# Side-chain edits in a nanobody directed at an archaeal ArsR-type domain

The target, an archaeal HTH arsR-type domain-containing protein, posed a problem of mixed surface chemistry. Acidic residues crowded its N-terminus and a nearby helix and loop, while aliphatic side chains lay among lysines and glutamates on an adjoining helix. A binder had to cover the nonpolar patches while accommodating the charges around them. All structures and binding changes described here came from computation, and none was checked by measurement.

Target sequence: MEEETNLVKFFGDNPFVRILDSLIDNIGEDYSKKEIQELAGISKASLFSHWAKLEGLNLVKVTRVFGKTKLFTLNTKSQLIKDILKFEARMIEETIPKETISVKA

Starting nanobody (VHH) sequence: QVQLVESGGGLVQAGGSLRLSCAASGSISSKDTMGWYRQAPGKQRELVAAIYPFDFILYADSVKGRFTISRDNAKNTVYLQMNSLKPGDTAVYYCNLVRRKSGYESNYWGQGTQVTVSS

Backbone model:
């Protein structure tokens, strides 16, 4: 069975976290809003309700424009994104099985 | 199935340098994140550096400016150049590969290589 990401485990399974996870899963790639909606598995209404926060916190940035369609990527220059990734790495530390790193004492 | 093999650890004087290597084999994707964690005695394993697709790199604050992570995609190998080593860098260094898919993730770990920094 696949294991939920550390962000979902810690913050819960909600549209905002699903958007972040989808962008982290595909770091370095750019997508339209519709593609991000599909990747995150959320409704169009949910995407719209969270998009202003994503932009306002500088979590996403525009990479390319095709006519009226903008493509977006995770903004890895954002300190908040760097801190989120460091937090996820800290969660990886906490989820390491005891047998792999355990001390018998 | 992913196999990770670290090499390059050893004993070094403070201020010295070491270069760690991690060769990945098996089912490798260009979308995998690779990185280095370390674990000192009595401490939890902690991130040192991670390299994401398209060479986005994240460093722990304690090593920024001293350590450099790099990747050779042709060899599926990730490197950690460690300069200006301090006794506090003494730890077992583990190679890590993270595979993510639709809100799920898998972690793969090497066996670790010991780095000891003498004062």
């Amino acid at each position: 069975m696949e294991e939920e990401t550390n962000l979902v485990k810690f913050f819960g399974d909600n549209p905002f976290v699903r958007i972040l996870d989808s962008l982290i899963d595909n770091i370095g790639e750019d997508y339209s809003k519709k593609e991000i909606q599909e990747l995150a598995g959320i409704s169009k209404a949910s995407l719209f309700s969270h998009w202003a926060k994503l932009e306002g916190l500088n979590l996403v940035k525009v990479t390319r424009v095709f006519g009226k369609t903008k493509l977006f990527t995770l903004n890895t220059k954002s300190q908040l994104i760097k801190d989120i990734l460091k937090f996820e790495a800290r969660m990886i530390e906490e989820t390491i099985p005891k047998e792999t790193i355990s001390v018998k004492a | 199935q992913v196999q990770l093999v670290e090499s390059g650890g050893g004993l070094v004087q403070a201020g010295g340098s070491l270069r760690l290597s991690c060769a990945a084999s098996g089912s490798i994707s260009s979308k995998d994140t690779m990185g280095w964690y370390r674990q000192a005695p009595g401490k939890q394993r902690e991130l040192v550096a991670a390299i994401y697709p398209f060479d986005f790199i994240l460093y722990a604050d304690s090593v920024k400016g001293r350590f450099t992570i790099s990747r050779d995609n042709a060899k599926n190998t990730v490197y950690l150049q460690m300069n200006s080593l301090k006794p506090g860098d003494t730890a077992v260094y583990y190679c890590n590969l993270v595979r993510r898919k639709s809100g799920y993730e898998s972690n793969y770990w090497g066996q670790g290589t010991q780095v000891t920094v003498s004062s």

Residues were numbered sequentially along each chain, without an antibody numbering scheme. Each step edited the best design so far, termed the reference, and was compared with it.

## Step 1. L58F

The binder's Leu58, in CDR2, lay against Lys82, Leu85 and Lys86 on a target helix. Predicted binding strength for the L58F variant was level with the reference. Phenylalanine covered the same residues, suggesting that the larger ring found little additional surface to bury. The starting design remained the reference.

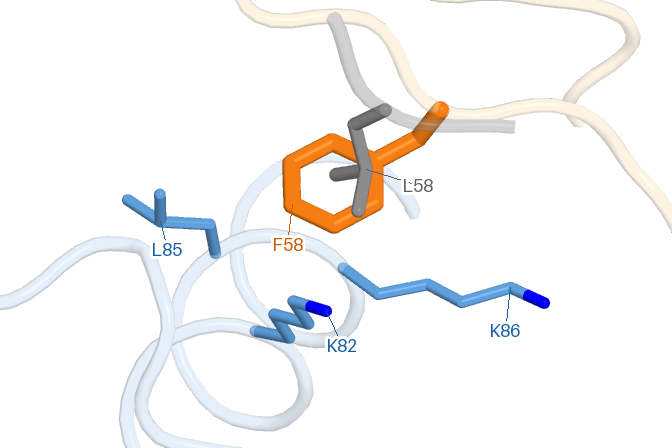
L58F beside target Lys82, Leu85 and Lys86, with the old side chain in gray, the new one in orange and target residues in blue. Each close-up shows one of several predicted models, with close polar atoms joined by dashes; the text counts only contacts that most of the models share.

## Step 2. S102K/G103T

In CDR3, Ser102 and Gly103 formed backbone hydrogen bonds to target Asp25, and Gly103 also paired with the backbone of target Thr5. In the prediction, S102K/G103T seemed binding-neutral and was not kept. The pose was different, with Lys102 bonded to the backbone of target Glu4 and Thr103 resting on target Glu3. One set of contacts had apparently been exchanged for a comparable one.

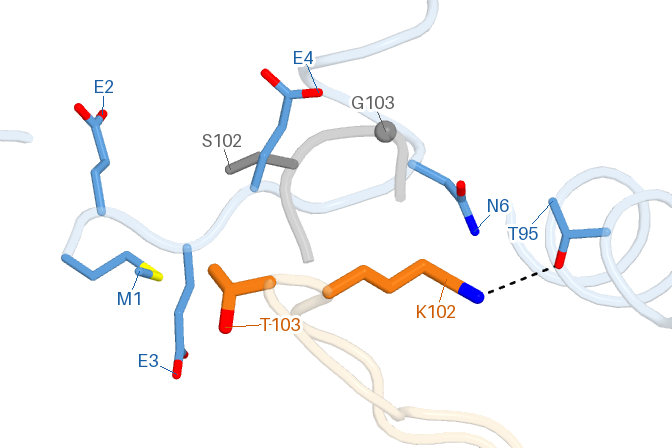
S102K/G103T near target Glu2, Glu3, Glu4 and Asn6, with the old binder laid onto the new pose.

## Step 3. S102N

The binder's Ser102, which bonded to target Asp25 through its backbone, was next edited alone. Modeling suggested that, upon S102N, the binder retained its affinity for the target. Asn102 only grazed Asp25, so the original bond at this position was probably dispensable. The reference was unchanged.

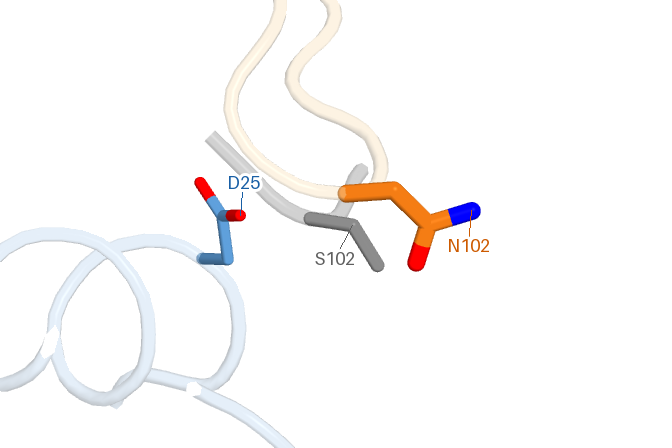
S102N next to target Asp25.

## Step 4. Y104H

Tyr104 of CDR3 rested on the target's N-terminal Glu2, Glu3 and Glu4. The Y104H variant was expected to bind about as strongly as the reference and was set aside. Histidine kept the contacts with Glu2 and Glu3 but not Glu4, implying that a smaller polar ring served this acidic stretch equally well.

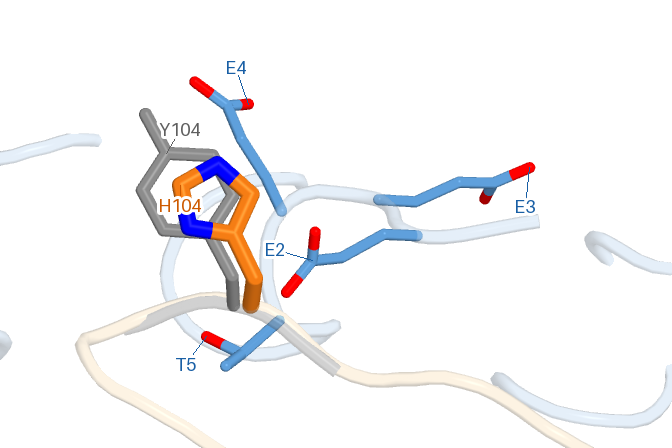
Y104H alongside target Glu2, Glu3, Glu4 and Thr5.

## Step 5. P53K

Pro53 of CDR2 touched Ile27 in a target loop. Computed binding strength for P53K matched that of the reference, which stayed in place. Lys53 contacted target Asn26 and Ile27, hydrogen-bonded to the Asp25 backbone and formed a salt bridge with Glu29. The cost of desolvating and ordering a flexible lysine may have offset these additions.

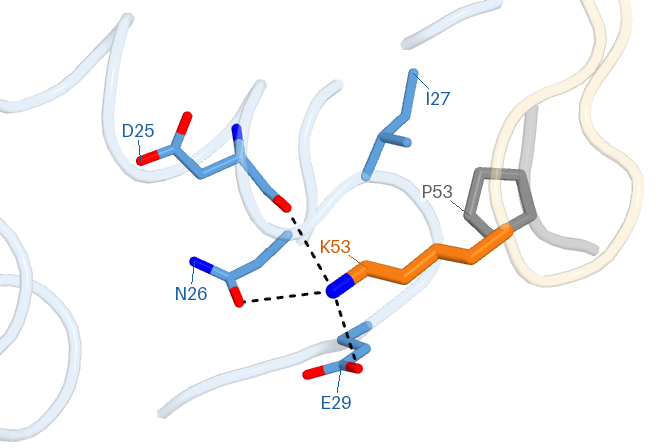
P53K near target Asp25, Asn26, Ile27 and Glu29.

## Step 6. F56L/L58V

In CDR2, Phe56 packed against target Ile27, Thr76 and Leu85, and Leu58 against target Lys82, Leu85 and Lys86. The calculation indicated that F56L/L58V helped binding, and this variant became the reference.

Leu56 retained Thr76 and Leu85, while Val58 retained Leu85 and Lys86. The binder's Tyr37 and Tyr52 gained hydrogen bonds to the backbones of target Ala89 and Leu85, respectively, and its Leu47 reached target Arg90. Smaller side chains may have let the binder settle against the helix, although the same hydrogen bonds had appeared without benefit in step 1. Neither edit could be credited separately here.

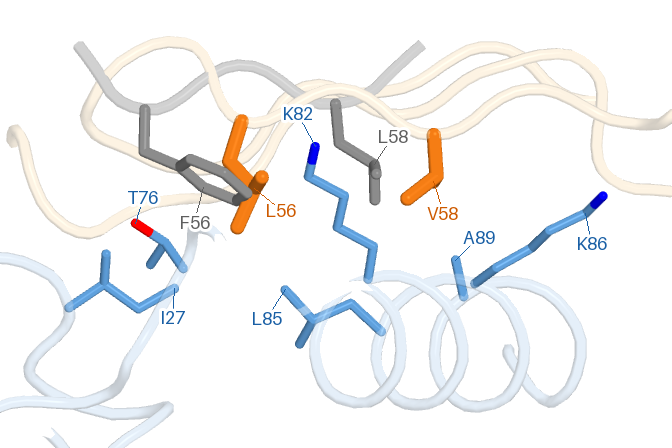
F56L/L58V among target Ile27, Thr76, Lys82, Leu85 and Lys86.

## Step 7. Y52D/F54L

Tyr52 of CDR2 packed against target Ile27 and Leu85 and hydrogen-bonded to Glu88 and the Leu85 backbone. Nearby, the binder's Phe54 covered target Ile27 and Gly28. Modeling suggested a large loss of affinity upon Y52D/F54L, and the pair was rejected. The variant could not be placed reliably on the target. Aspartate would remove the bridging ring and bring negative charge toward Glu88, a plausible cause that this step did not isolate.

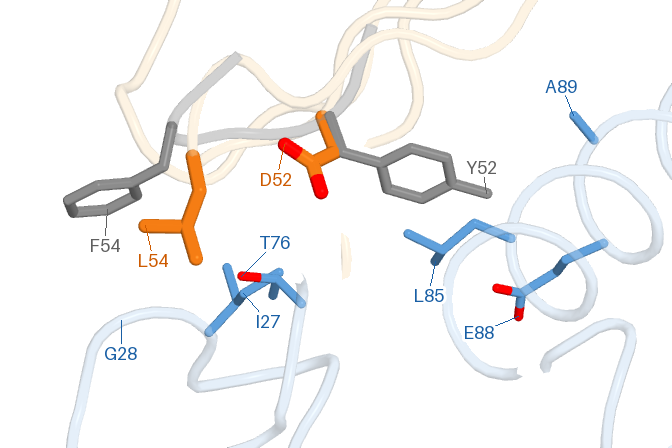
Y52D/F54L with target Ile27, Gly28, Leu85 and Glu88.

## Step 8. N96D/N107S

In CDR3, Asn96 made only marginal contact with target Ile92, whereas Asn107 packed against it. The N96D/N107S variant was predicted to bind much less strongly than the reference and was discarded.

The pose shifted. Asp96 formed a salt bridge with target Lys98 but sat close to the like-charged Glu93, and Ser107 bonded to target Lys98 and Glu99. The binder's Tyr37 lost target Ala89 and Ile92, and its Lys31 lost target Asn26. New contacts toward the target's C-terminus seemed a poor substitute for the original ones.

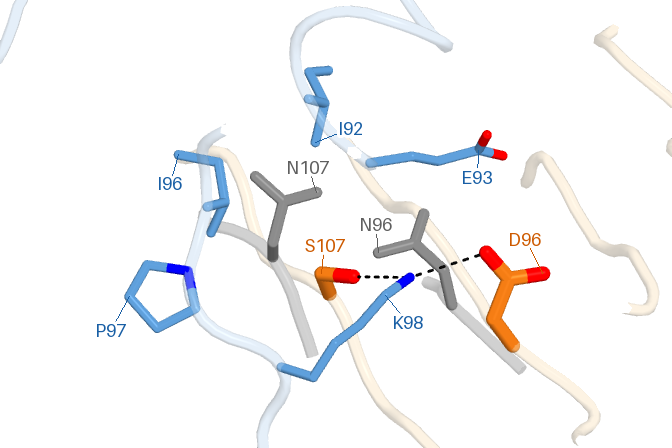
N96D/N107S near target Ile92, Glu93, Ile96 and Lys98.

## Step 9. Y52Q/K101R

The binder's Tyr52 spanned target Ile27, Leu85 and Glu88, while Lys101 of CDR3 merely brushed target Glu2 and Asp25. Predicted binding strength for Y52Q/K101R was far lower than for the reference, which was retained. No dependable pose emerged. Because K101R conserved the charge at a lightly engaged position, loss of the tyrosine ring was the likelier, though unproven, explanation.

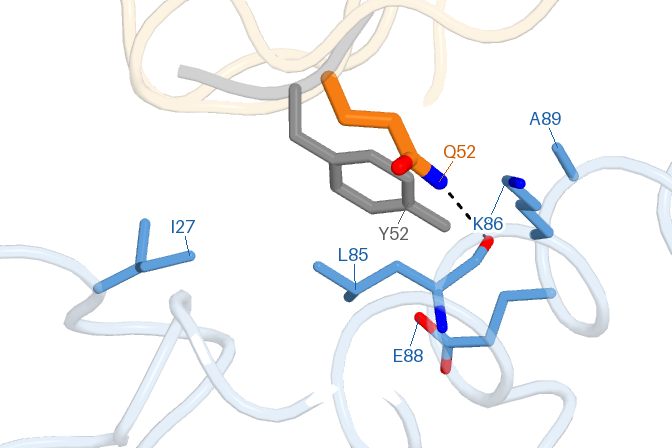
Y52Q near target Ile27, Leu85, Lys86 and Glu88.

## Step 10. S102D/G103D

The backbone of the binder's Ser102 and Gly103 engaged target Asp25, with Gly103 also bonded to target Thr5. In the prediction, S102D/G103D hurt binding severely and was dropped. The model gave no trustworthy arrangement of the complex. Since other replacements at these positions had been tolerated, repulsion between the added carboxylates and target Asp21 and Asp25 was a reasonable inference.

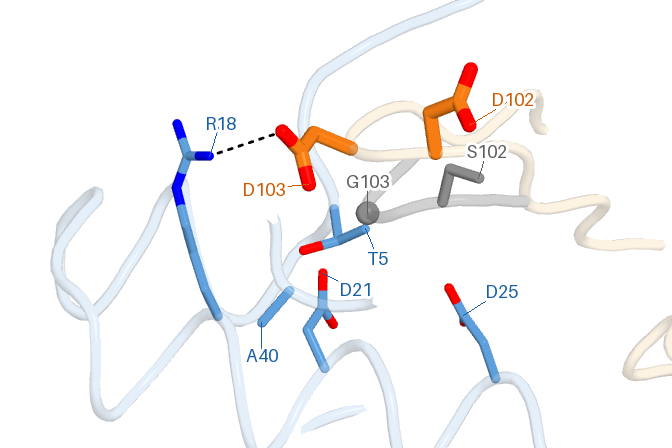
S102D/G103D with target Thr5, Arg18, Asp21 and Asp25.

## Step 11. F54W

Phe54 of CDR2 lay over the target loop at Ile27 and Gly28. Modeling suggested that, upon F54W, the binder lost affinity, so the edit was not adopted. Tryptophan kept these contacts and added a hydrogen bond to the Ile27 backbone. The contacts therefore did not explain the decline, although the indole may have been too bulky for this loop.

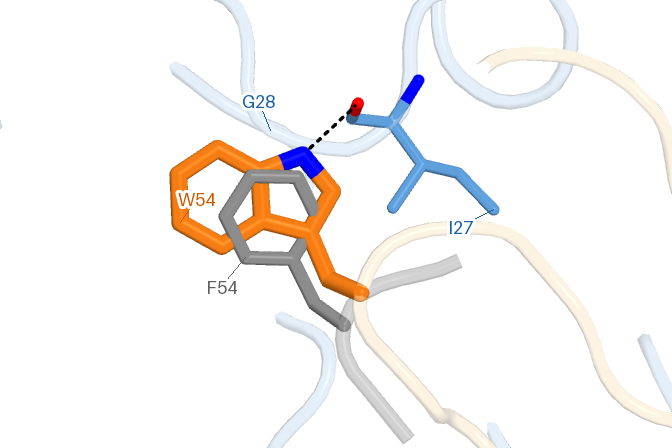
F54W over target Ile27 and Gly28.

## Step 12. E105L/N107S

Glu105 of CDR3 paired with the backbone of target Glu3, packed on Thr5 and hydrogen-bonded to Asn6, while lying near the like-charged Glu88. The binder's Asn107 rested on target Ile92. The E105L/N107S variant was expected to bind far less strongly than the reference and was not retained.

Its position on the target could not be established. A leucine side chain cannot hydrogen-bond to Asn6, which may have mattered, but N107S had also been present in step 8 and could have contributed.

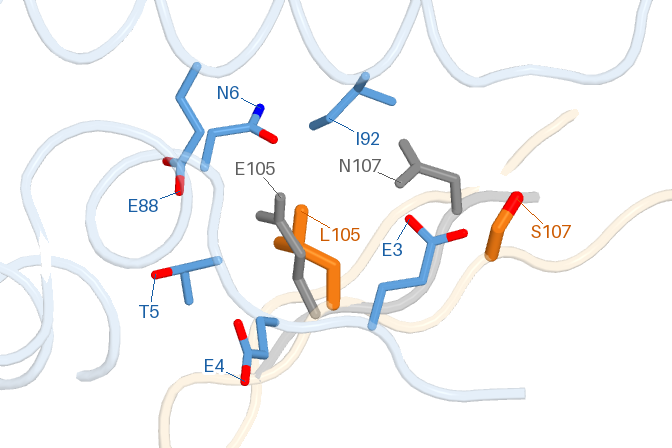
E105L/N107S near target Glu3, Thr5, Asn6, Glu88 and Ile92.

## Step 13. Y52G/G103S

The binder's Tyr52 linked the target's Ile27 loop to the helix bearing Leu85 and Glu88, and its Gly103 bonded to target Thr5 and Asp25. Computed binding strength for Y52G/G103S fell far below that of the reference, which again stood. No credible pose was obtained. Threonine had been accommodated at position 103, albeit in another pose, so removal of the Tyr52 side chain was the stronger suspect.

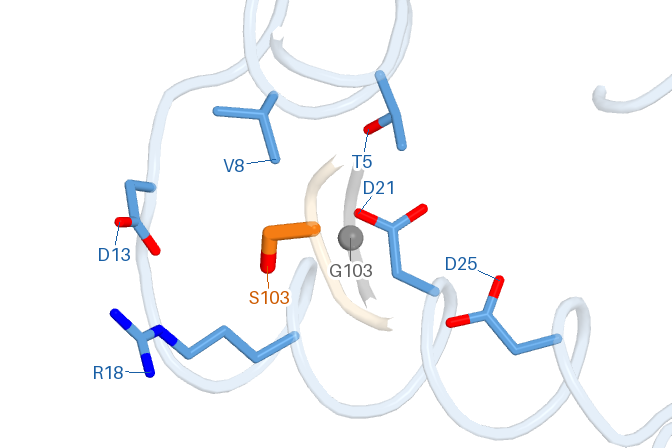
G103S near target Thr5, Arg18, Asp21 and Asp25.

## Step 14. E105Q

The binder's Glu105, which engaged target Glu3, Thr5 and Asn6 and lay near Glu88, was now edited alone. The calculation indicated that E105Q helped binding greatly, and the variant became the reference.

Gln105 preserved the contacts with Glu3, Thr5 and Asn6. Elsewhere, the binder's Arg45 reached target Ile92, and its Asn107 hydrogen-bonded to target Glu3. The amide most likely relieved repulsion from Glu88 while keeping the shape and hydrogen-bonding ability of glutamate, which leucine would not have done.

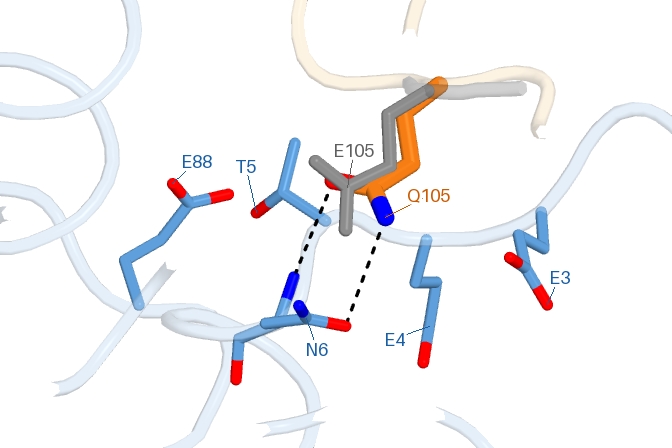
E105Q among target Glu3, Thr5, Asn6 and Glu88.

## Step 15. V58L

Val58 of CDR2 contacted target Leu85 and Lys86, and this edit restored the starting residue. Modeling suggested that the binder lost affinity upon V58L, so valine was kept.

Leu58 touched only Leu85. The binder's Tyr52 lost its hydrogen bonds to target Leu85 and Glu88, and its Leu47 lost target Arg90. Compact valine apparently suited the helix better, supporting a contribution from L58V in step 6.

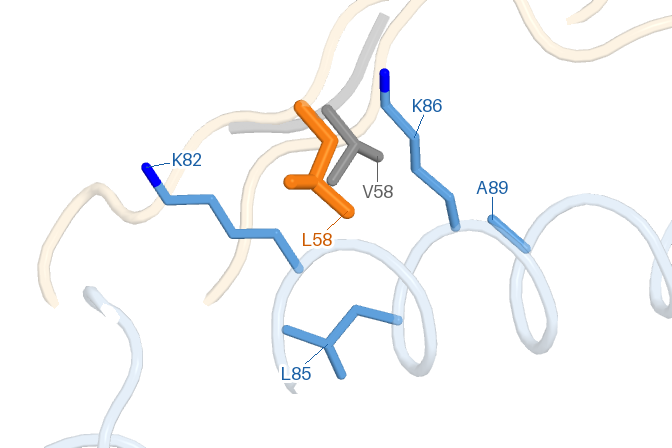
V58L beside target Lys82, Leu85, Lys86 and Ala89.

## Step 16. F54L

The binder's Phe54, which covered target Ile27 and Gly28, was replaced with Tyr52 left intact. The F54L variant was predicted to bind more strongly than the reference and succeeded it.

Leu54 contacted only Ile27, so added contact did not explain the gain. Together with F54W, the result suggested that this loop preferred a smaller nonpolar partner. It also pointed to Y52D as the damaging edit in step 7, although the reference had since changed.

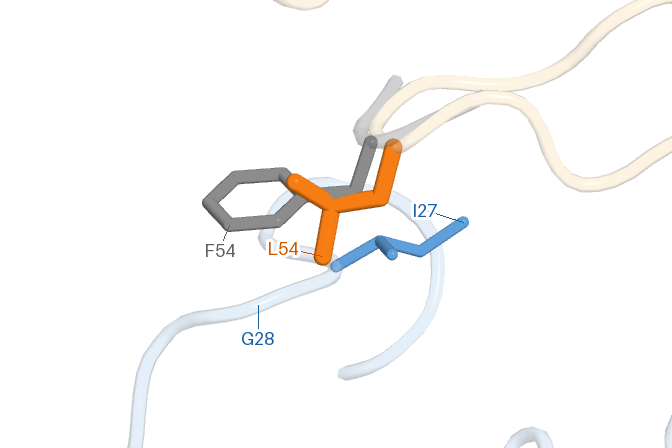
F54L over target Ile27 and Gly28.

## Step 17. N107Q

In the reference, Asn107 of CDR3 hydrogen-bonded to target Glu3. Predicted binding strength for N107Q was lower than for the reference, and asparagine was retained.

Gln107 kept that bond and also touched target Ile92. However, framework residues Gln44 and Arg45 lost their contacts with target Glu94, including the Arg45 salt bridge. The longer side chain may have nudged the framework away from this part of the target.

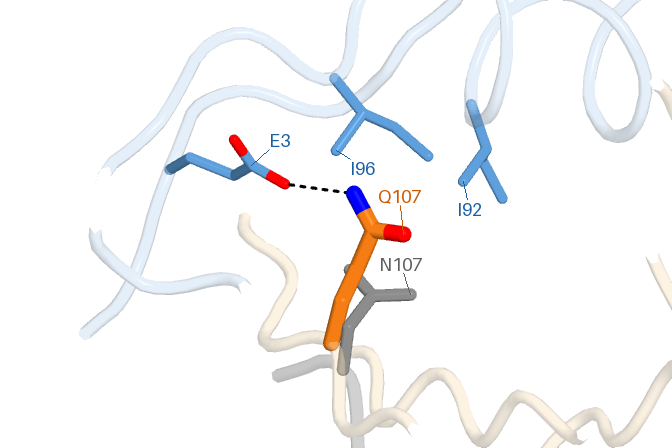
N107Q near target Glu3, Ile92 and Ile96.

## Step 18. L56D/V58I

In the reference CDR2, Leu56 packed against target Ile27 and Thr76, and Val58 against target Leu85 and Lys86. In the prediction, L56D/V58I hurt binding substantially and was rejected.

Asp56 hydrogen-bonded to Thr76 but gave up Ile27, while Ile58 kept the partners of valine. The binder's Gln44 and Arg45 lost target Glu94, and Arg45 also lost target Ile92. A carboxylate beside a nonpolar patch was probably costly, but the added bulk at position 58 could have shared the blame.

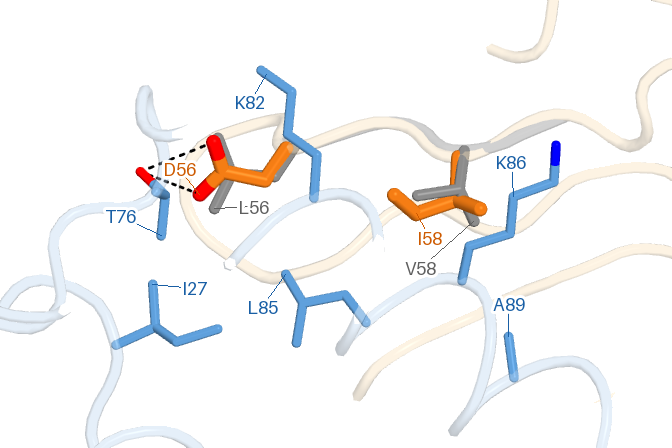
L56D/V58I among target Ile27, Thr76, Leu85 and Lys86.

## Final design and preferences of the target

The best design overall came from step 16 and carried F54L/F56L/L58V/E105Q. Its predicted binding was far stronger than that of the starting nanobody, and its interface was modeled with confidence.

Final sequence: QVQLVESGGGLVQAGGSLRLSCAASGSISSKDTMGWYRQAPGKQRELVAAIYPLDLIVYADSVKGRFTISRDNAKNTVYLQMNSLKPGDTAVYYCNLVRRKSGYQSNYWGQGTQVTVSS

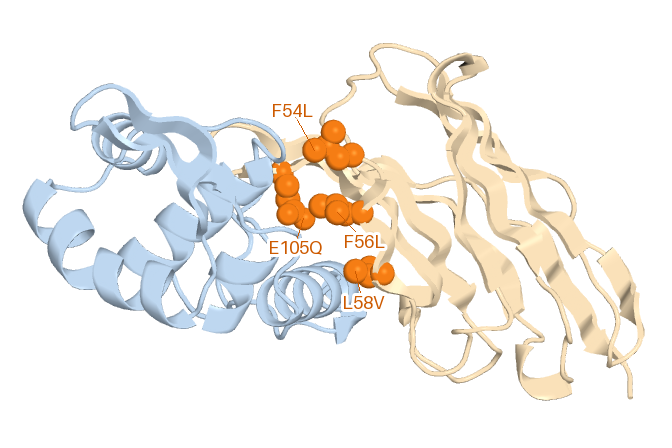
The final complex, with the target in pale blue, the binder in pale orange and side chains that differ from the start as orange spheres.

Against target Ile27, Thr76 and Leu85, the predictions favored modest aliphatic side chains in CDR2: leucine at positions 54 and 56 and valine at 58. They also favored keeping the binder's Tyr52, whose ring bridged Ile27 and Leu85 and whose hydroxyl could hydrogen-bond to the helix. Every variant lacking it fared far worse, though each carried another edit.

Facing the acidic surface, the predictions favored neutral amides in CDR3, with Gln105 bonded to target Asn6 and Asn107 to target Glu3. Positions 53, 102 and 104 were more permissive. Several unedited binder residues also carried the modeled interface. Arg100 formed salt bridges with target Asp21, Asp25 and Glu88, Arg45 with Glu94, and Asp61 with Lys86, while Tyr37, Leu47 and Trp109 covered the target's Ala89 to Ile92 region.

The predictions argued against extra bulk at binder positions 54 and 107 and against returning to leucine at 58. They also disfavored negative charge near the target's carboxylates, most clearly beside Glu88, and did not reward an added hydrogen bond or salt bridge for its own sake.